A histidine in a loop of the target, a putative N-acetyltransferase from a putative phage region, sits between a hydrophobic patch and a cluster of aspartates. The binder is a nanobody modelled against this site. All structures and outcomes here are computed, and none has been checked by experiment.

Target sequence: MNLTTERCLIRPFIEDDWQDVYAYTSDPVVMKYMPEGVFSKEEAQEFVKNNRLKMGKNFAVLLKEDHTCIGHIVFHPYFGEHTYEIGWVFNSAYQNKGFASEAAFAVLHHGFHTMNLHRIIATCQPENVPSWRVMEKMGMRREGYFKKCIPQGNEWWDEFYYAILREEWKT

Starting nanobody: EVQLVESGGGLVQPGRSLTLSCAASGFTVSNFNNGWYRQAPGKQRELVAAIFGELPFPADSVKGRFTISRDNAKNSIYLQMNSLRPEDTALYYCAAIDKRTKLEYWGQGTQVTVSS

Predicted complex (target, then binder):
Amino acid sequence: MNLTTERCLIRPFIEDDWQDVYAYTSDPVVMKYMPEGVFSKEEAQEFVKNNRLKMGKNFAVLLKEDHTCIGHIVFHPYFGEHTYEIGWVFNSAYQNKGFASEAAFAVLHHGFHTMNLHRIIATCQPENVPSWRVMEKMGMRREGYFKKCIPQGNEWWDEFYYAILREEWKT
Amino acid sequence: EVQLVESGGGLVQPGRSLTLSCAASGFTVSNFNNGWYRQAPGKQRELVAAIFGELPFPADSVKGRFTISRDNAKNSIYLQMNSLRPEDTALYYCAAIDKRTKLEYWGQGTQVTVSS
């Protein structure tokens, strides 16, 4: 997946991306709602290595201007080959500036128009307000609220479940 | 002295091909992200194609028509342009960008004109 937006490039990871990835995945504020938690240096390197391959689920989001990797998109099959899940993680310096919405819009457009996907879903914790607001901005509908469905240490996390169908994508 | 020098531009009919070359001197081109950019009159400069490490990245508007390549032995970057269209008319620039050091090197450009 190679996409261009107004301000960004979206592409497969390359080895050289790991330092930028480490910069935001080692931040507990950025990773607050992610079940895998913060990354060590070695985990960031392994993450990039595993996502350089054709079957990688994660895609680098770069600034056009200087090629800094400012975050990534998660995009992979979910319940067969016609439904995909989308997610994103962004460096805190690039949050609340429309980058997540811009990148997600491009990936949804690609999924519906190039890949001919039937359905795209996204999930987040209810407390992750910025995340589900991006989902709603994209035209996704909240289809579920799953209470205490994710074990996390001594806690159980809730999950919002959003979806959008190809016929609902008007762009 | 650091230089990027483009060549291979010219006037060509629609549907024909051109190869642009970019010779680098004063630095090793493969240590940078490499790219071709273009600027048509009255428009903003846009990415045409890049190489990130060994990963080629053609822009959507040229996918399937243009191919970027690098020859490390000649310290040079190439753009093979096939099936040229009038909208490809622009000044084409070669660039080398290192995101870690913020170094950017740009050529002076070579004109490509696609016209009947």

Numbering is sequential along each chain, with no antibody scheme. Binder N33, F52, I97 and K99 surround that histidine, H67. CDR2 covers target L9, R11 and I14, while CDR3 meets the aspartates. Each candidate mutates the parent sequence, meaning the best design so far.

## Candidate 1

The first mutations are F32A, N33T, P58Y and K99R. Binder N33 hydrogen-bonds to target H67, and K99 pairs with target D17 and D20. In this variant, predicted recognition is far poorer than in the parent sequence. No reliable pose emerges, so contacts cannot identify the cause.

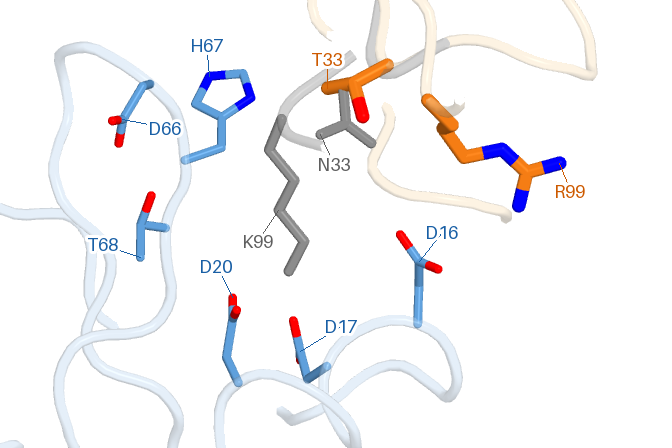
K99R and N33T overlaid on the parent pose near target D20 and H67, with old side chains gray, new ones orange and target residues blue. Each close-up shows one of several predicted models, with close polar atoms joined by dashes; the description keeps to bonds found in a majority of the models.

## Candidate 2

P58Y comes with R100P. Binder P58 grazes target N2, while R100 bonds to target D16 and Q19. Against the parent sequence, the prediction is far worse, with no convincing placement. Proline may constrain CDR3 unfavorably.

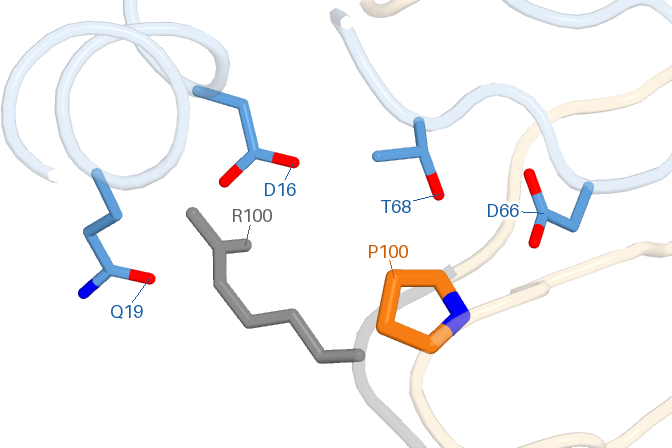
R100P overlaid near target D16 and Q19.

## Candidate 3

N33D, F52Y, K99S and K102G alter three neighbors of target H67 and a salt bridge to target D66. The outcome for predicted engagement is a large loss. The pose is unresolved, perhaps because a more negative binder suits this acidic site poorly.

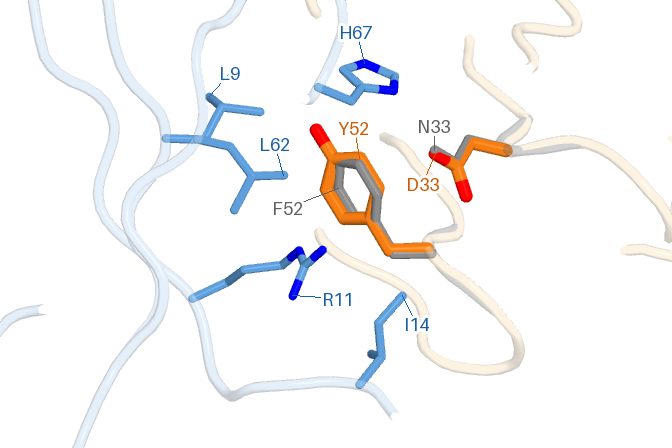
F52Y and N33D overlaid near target L9, L62 and H67.

## Candidate 4

Next come N33S, N34L, F57V and K99R. Binder N33 and K99 touch target H67, F57 covers target N2, L9 and R11, and N34 has no steady partner. Put simply, this binder is predicted to stick more tightly, and it becomes the parent sequence.

S33 keeps the hydrogen bond to H67. R99 reaches target D16, D17, D20 and the H67 backbone, despite the like charge of nearby target R11. Binder Y37 gains hydrogen bonds to target H67 and the K64 backbone, while K102 loses its salt bridge and V57 touches only R11. The richer network around the histidine may explain the gain.

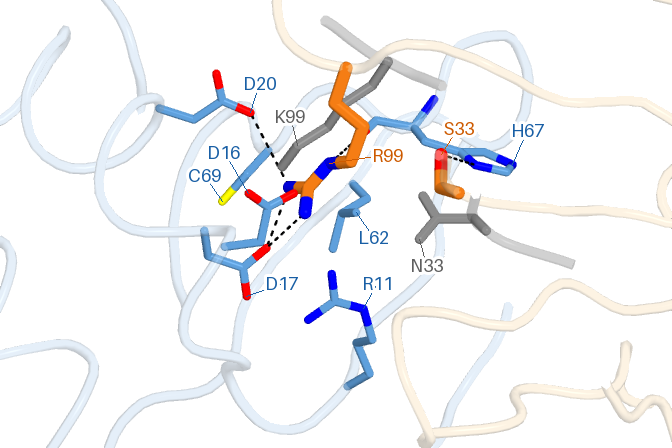
K99R and N33S beside target D16, D17, D20 and H67.

## Candidate 5

S33T and L34N change residues beside target H67, while V57I and P58Y change those at target R11 and T4. Predicted affinity falls sharply relative to the parent sequence. With no dependable pose, crowding by threonine's extra methyl is only one possibility.

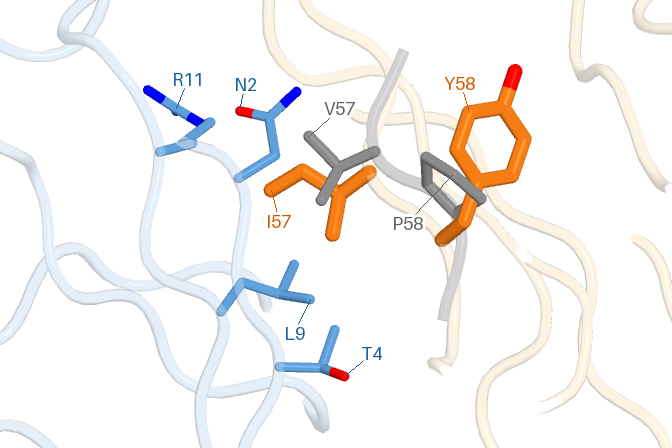
V57I and P58Y overlaid near target T4 and R11.

## Candidate 6

F52Y, L55D and V57Y replace three residues lying against target R11, and K102Y replaces a hydrogen-bond partner of target T68. Modelled recognition is far poorer than in the parent sequence, and no pose is trustworthy. Polar groups may be costly to bury here.

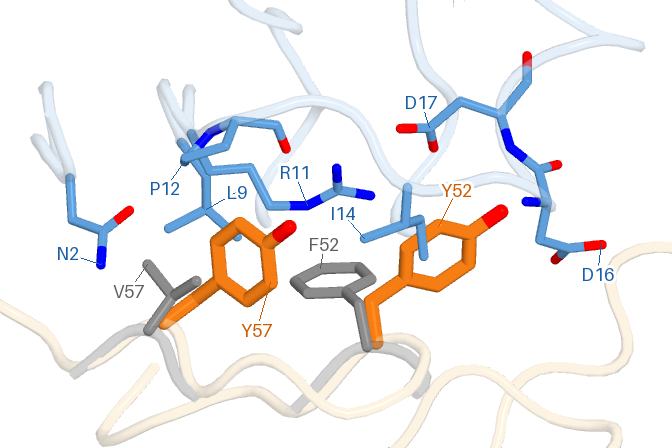
F52Y and V57Y overlaid near target L9, R11 and I14.

## Candidate 7

N31K changes a residue with no steady contact, and E104T one that skims target E65 and D66. Compared with the parent sequence, the prediction is better, and both mutations carry forward. Neither new residue holds the target, and binder L55 loses target I14, so contacts do not explain the gain. Reduced repulsion from the acidic surface is plausible.

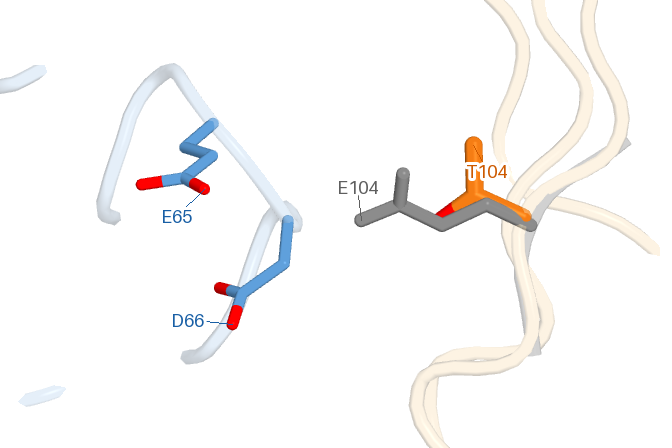
E104T beside target E65 and D66.

## Candidate 8

This candidate combines A50T, L55D, I97H and R99I. Binder L55 rests on target R11, and the other three border target H67. The result for computed engagement is a large loss, without a credible pose. Polar replacements may spoil the hydrophobic packing.

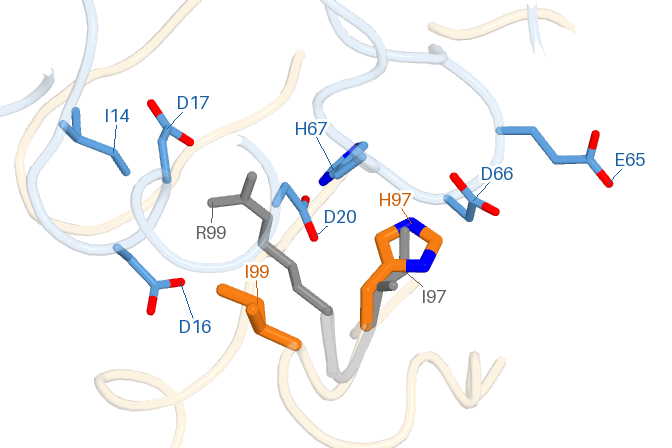
R99I and I97H overlaid near target D20, D66 and H67.

## Candidate 9

P56I and V57L alter residues near target N2 and R11. R100P replaces a partner of target D16, Q19 and D20, and T101R its unengaged neighbor. In short, this binder is expected to stick less tightly. L57 adds target L9, but P100 only grazes Q19, binder K63 loses its bond to N2, and R99 loses D16. These losses probably outweigh the extra packing.

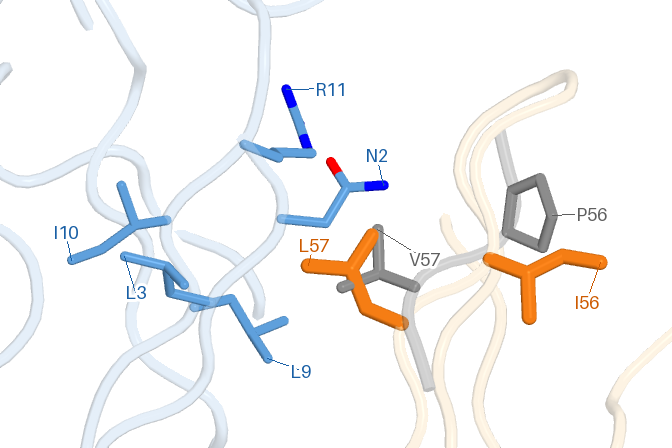
V57L and P56I beside target N2, L9 and R11.

## Candidate 10

S33R and F52R replace two neighbors of target H67; F52 also covers target L9, R11, I14 and L62. Predicted affinity drops far below that of the parent sequence, with no reliable placement. The arginines may crowd H67 and repel R11.

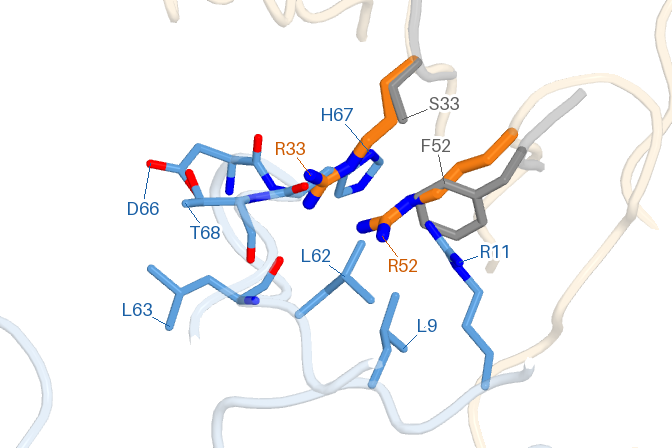
F52R and S33R overlaid near target R11, L62 and H67.

## Candidate 11

K31T, L34N, V57F and P58Y come together. Binder K31 has no steady partner, L34 and P58 brush target H67 and T4, and V57 meets target R11. Predicted recognition is far poorer in this variant. F57 spreads across target N2, L3, T4, L9 and R11, but binder D60 loses its bonds to T4, and R99 loses target D16. The larger side chains may shift the binder away from these partners.

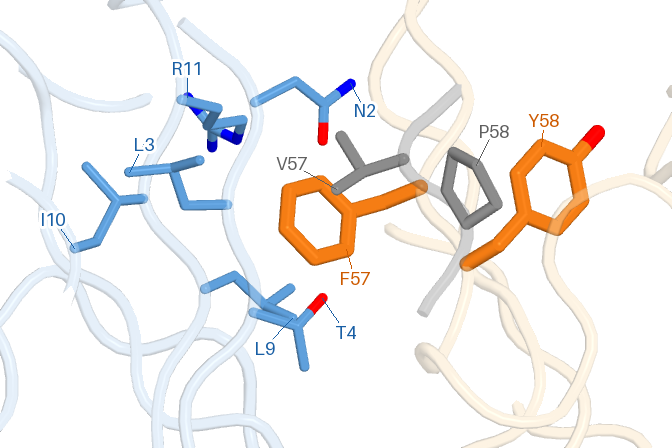
V57F and P58Y beside target N2, T4, L9 and R11.

## Candidate 12

P58Y changes a residue skimming target T4, and R100T one bonded to target D16, Q19 and D20. The prediction is about equivalent to the parent sequence, which stays. T100 only brushes Q19, and the R99 bridge to D16 and one D60 bond to T4 disappear. Binder P56 gains a backbone bond to target N2, and V57 adds target N2 and L9, possibly compensating.

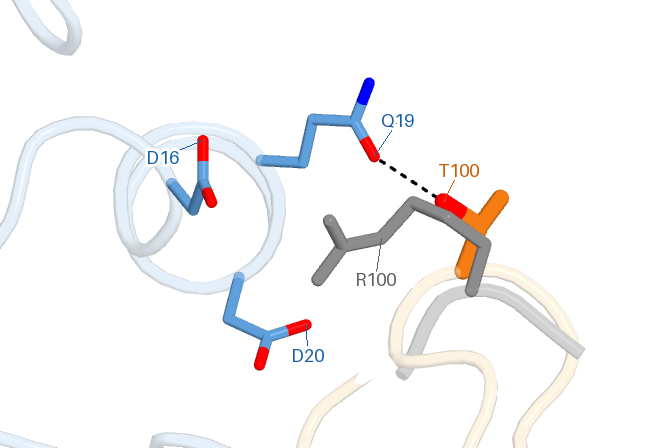
R100T beside target D16, Q19 and D20.

## Candidate 13

A50W, R99W, R100Y and K102H introduce four rings. Binder A50 grazes target L9 and H67, the arginines pair with the aspartates, and K102 bonds to target T68. The outcome for modelled engagement is a large loss. No clear pose forms, perhaps through added bulk and lost charge.

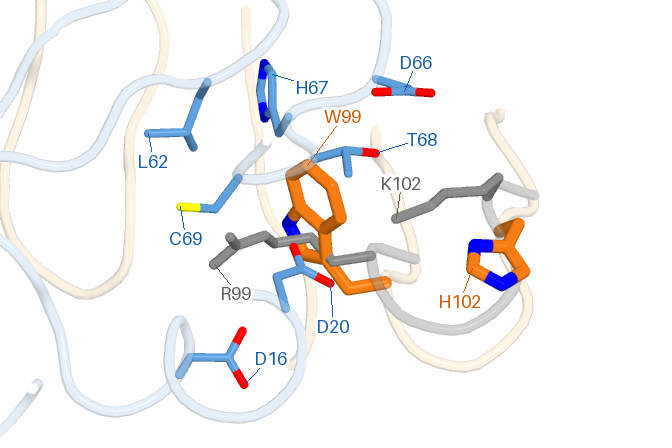
R99W and K102H overlaid near target D20, H67 and T68.

## Candidate 14

P56L, I97L, R99Y and R100S change a light contact with target N2, packing against target D66 and H67, and both arginines facing the aspartates. Put simply, the binder is predicted to stick far less tightly. Its pose is uncertain; reshaping position 97 or removing both charges could be responsible.

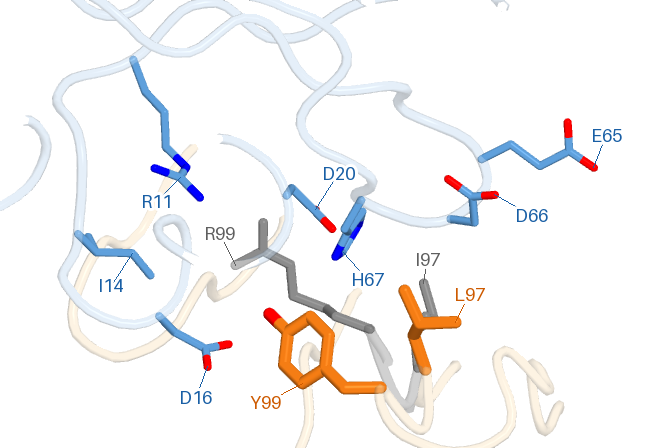
R99Y and I97L overlaid near target D16, D66 and H67.

## Candidate 15

S33R, A50R, F52D and R99H all replace residues bordering target H67. Computed affinity decreases greatly relative to the parent sequence, and no placement is convincing. Long or charged side chains probably disrupt the fit around the histidine.

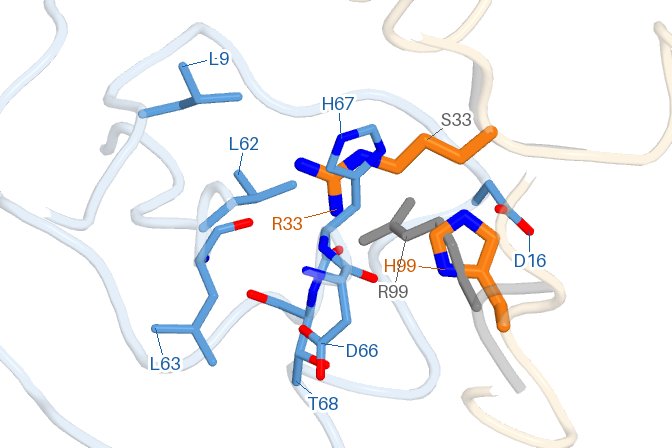
R99H and S33R overlaid near target D16 and H67.

## Candidate 16

S33Y, I97R and R99I change three partners of target H67, and V57Q a partner of target R11. Predicted recognition is far poorer than in the parent sequence. The pose is unresolved, though crowding at H67 is plausible.

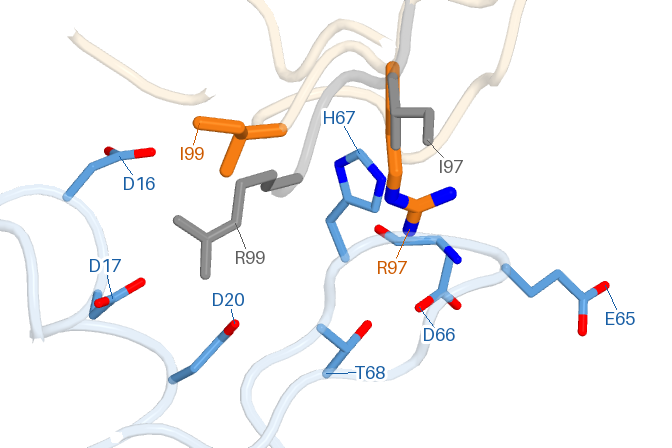
R99I and I97R overlaid near target D20, D66 and H67.

## Candidate 17

S33H and L55I alter contacts with target H67 and R11, while P56D and A59S alter faint ones with target N2 and T4. Against the parent sequence, the prediction is far worse, with no dependable pose. Histidine may be too large for position 33.

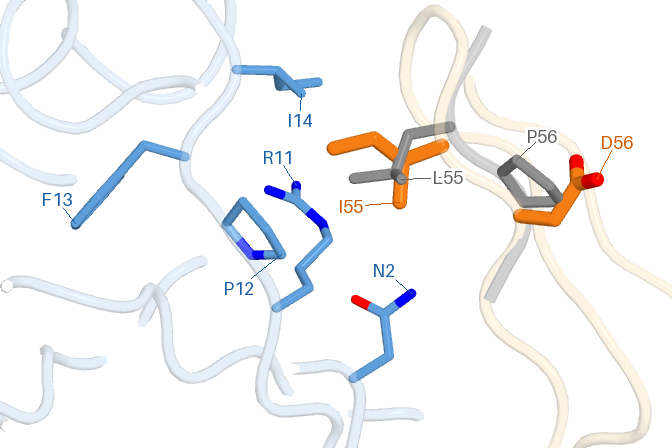
L55I and P56D overlaid near target N2, R11 and P12.

## Candidate 18

This candidate carries E54D, P58Y, R99Y and L103K. Binder E54 and L103 lack steady contacts, P58 grazes target T4, and R99 engages the aspartates and target H67 close to target R11. The outcome for predicted engagement is an improvement, and all four mutations are kept.

Y99 lies against target I14 and D16, Y58 still only grazes T4, and D54 and K103 have no steady partners. Binder P56 gains a backbone bond to target N2 and V57 adds target L9, while D60 and R100 each lose a hydrogen bond. Tyrosine may trade salt bridges for packing and less repulsion from R11, with K103 preserving overall charge, but no mutation is tested alone.

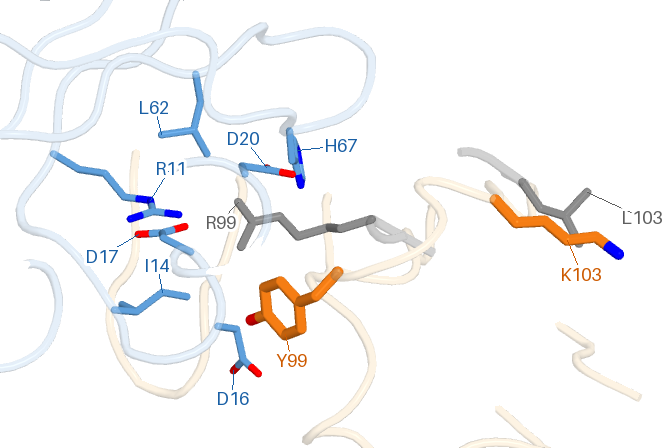
R99Y and L103K with target R11, I14 and D16.

## What this target wants

Candidate 18 is the best design overall, predicted to be far better than the start, with moderate confidence in its interface.

Final nanobody: EVQLVESGGGLVQPGRSLTLSCAASGFTVSKFSLGWYRQAPGKQRELVAAIFGDLPVYADSVKGRFTISRDNAKNSIYLQMNSLRPEDTALYYCAAIDYRTKKTYWGQGTQVTVSS

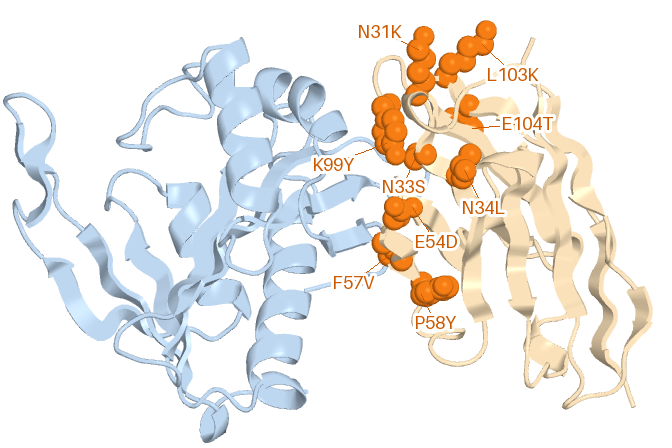
The whole final complex, with the target pale blue, the binder pale orange and side chains that differ from the start as orange spheres.

The predictions favor enclosing target H67 with a small hydrogen-bonding serine at binder position 33, framework Y37, and hydrophobic F52 and I97. Binder L47, F52, L55 and a compact V57 provide nonpolar cover around target L9 and R11. At the edge, binder D60, K63 and the P56 backbone hydrogen-bond to target T4 or N2.

Toward the acidic residues, the predictions favor a positively charged binder surface, with K102 pairing with target D20 and R45 with target E65. Individual salt bridges are negotiable: in suitable combinations, position 99 accepts arginine or tyrosine, and position 100 tolerates threonine.

The predictions disfavor larger residues at binder positions 33 and 50, polar replacements at 52 and 55, replacing I97 or K102, reverting L34 to asparagine, and proline at 100. Because mutations always come in groups, these preferences are inferences, and context matters: P58Y and R99Y each appear in both a large predicted loss and a gain.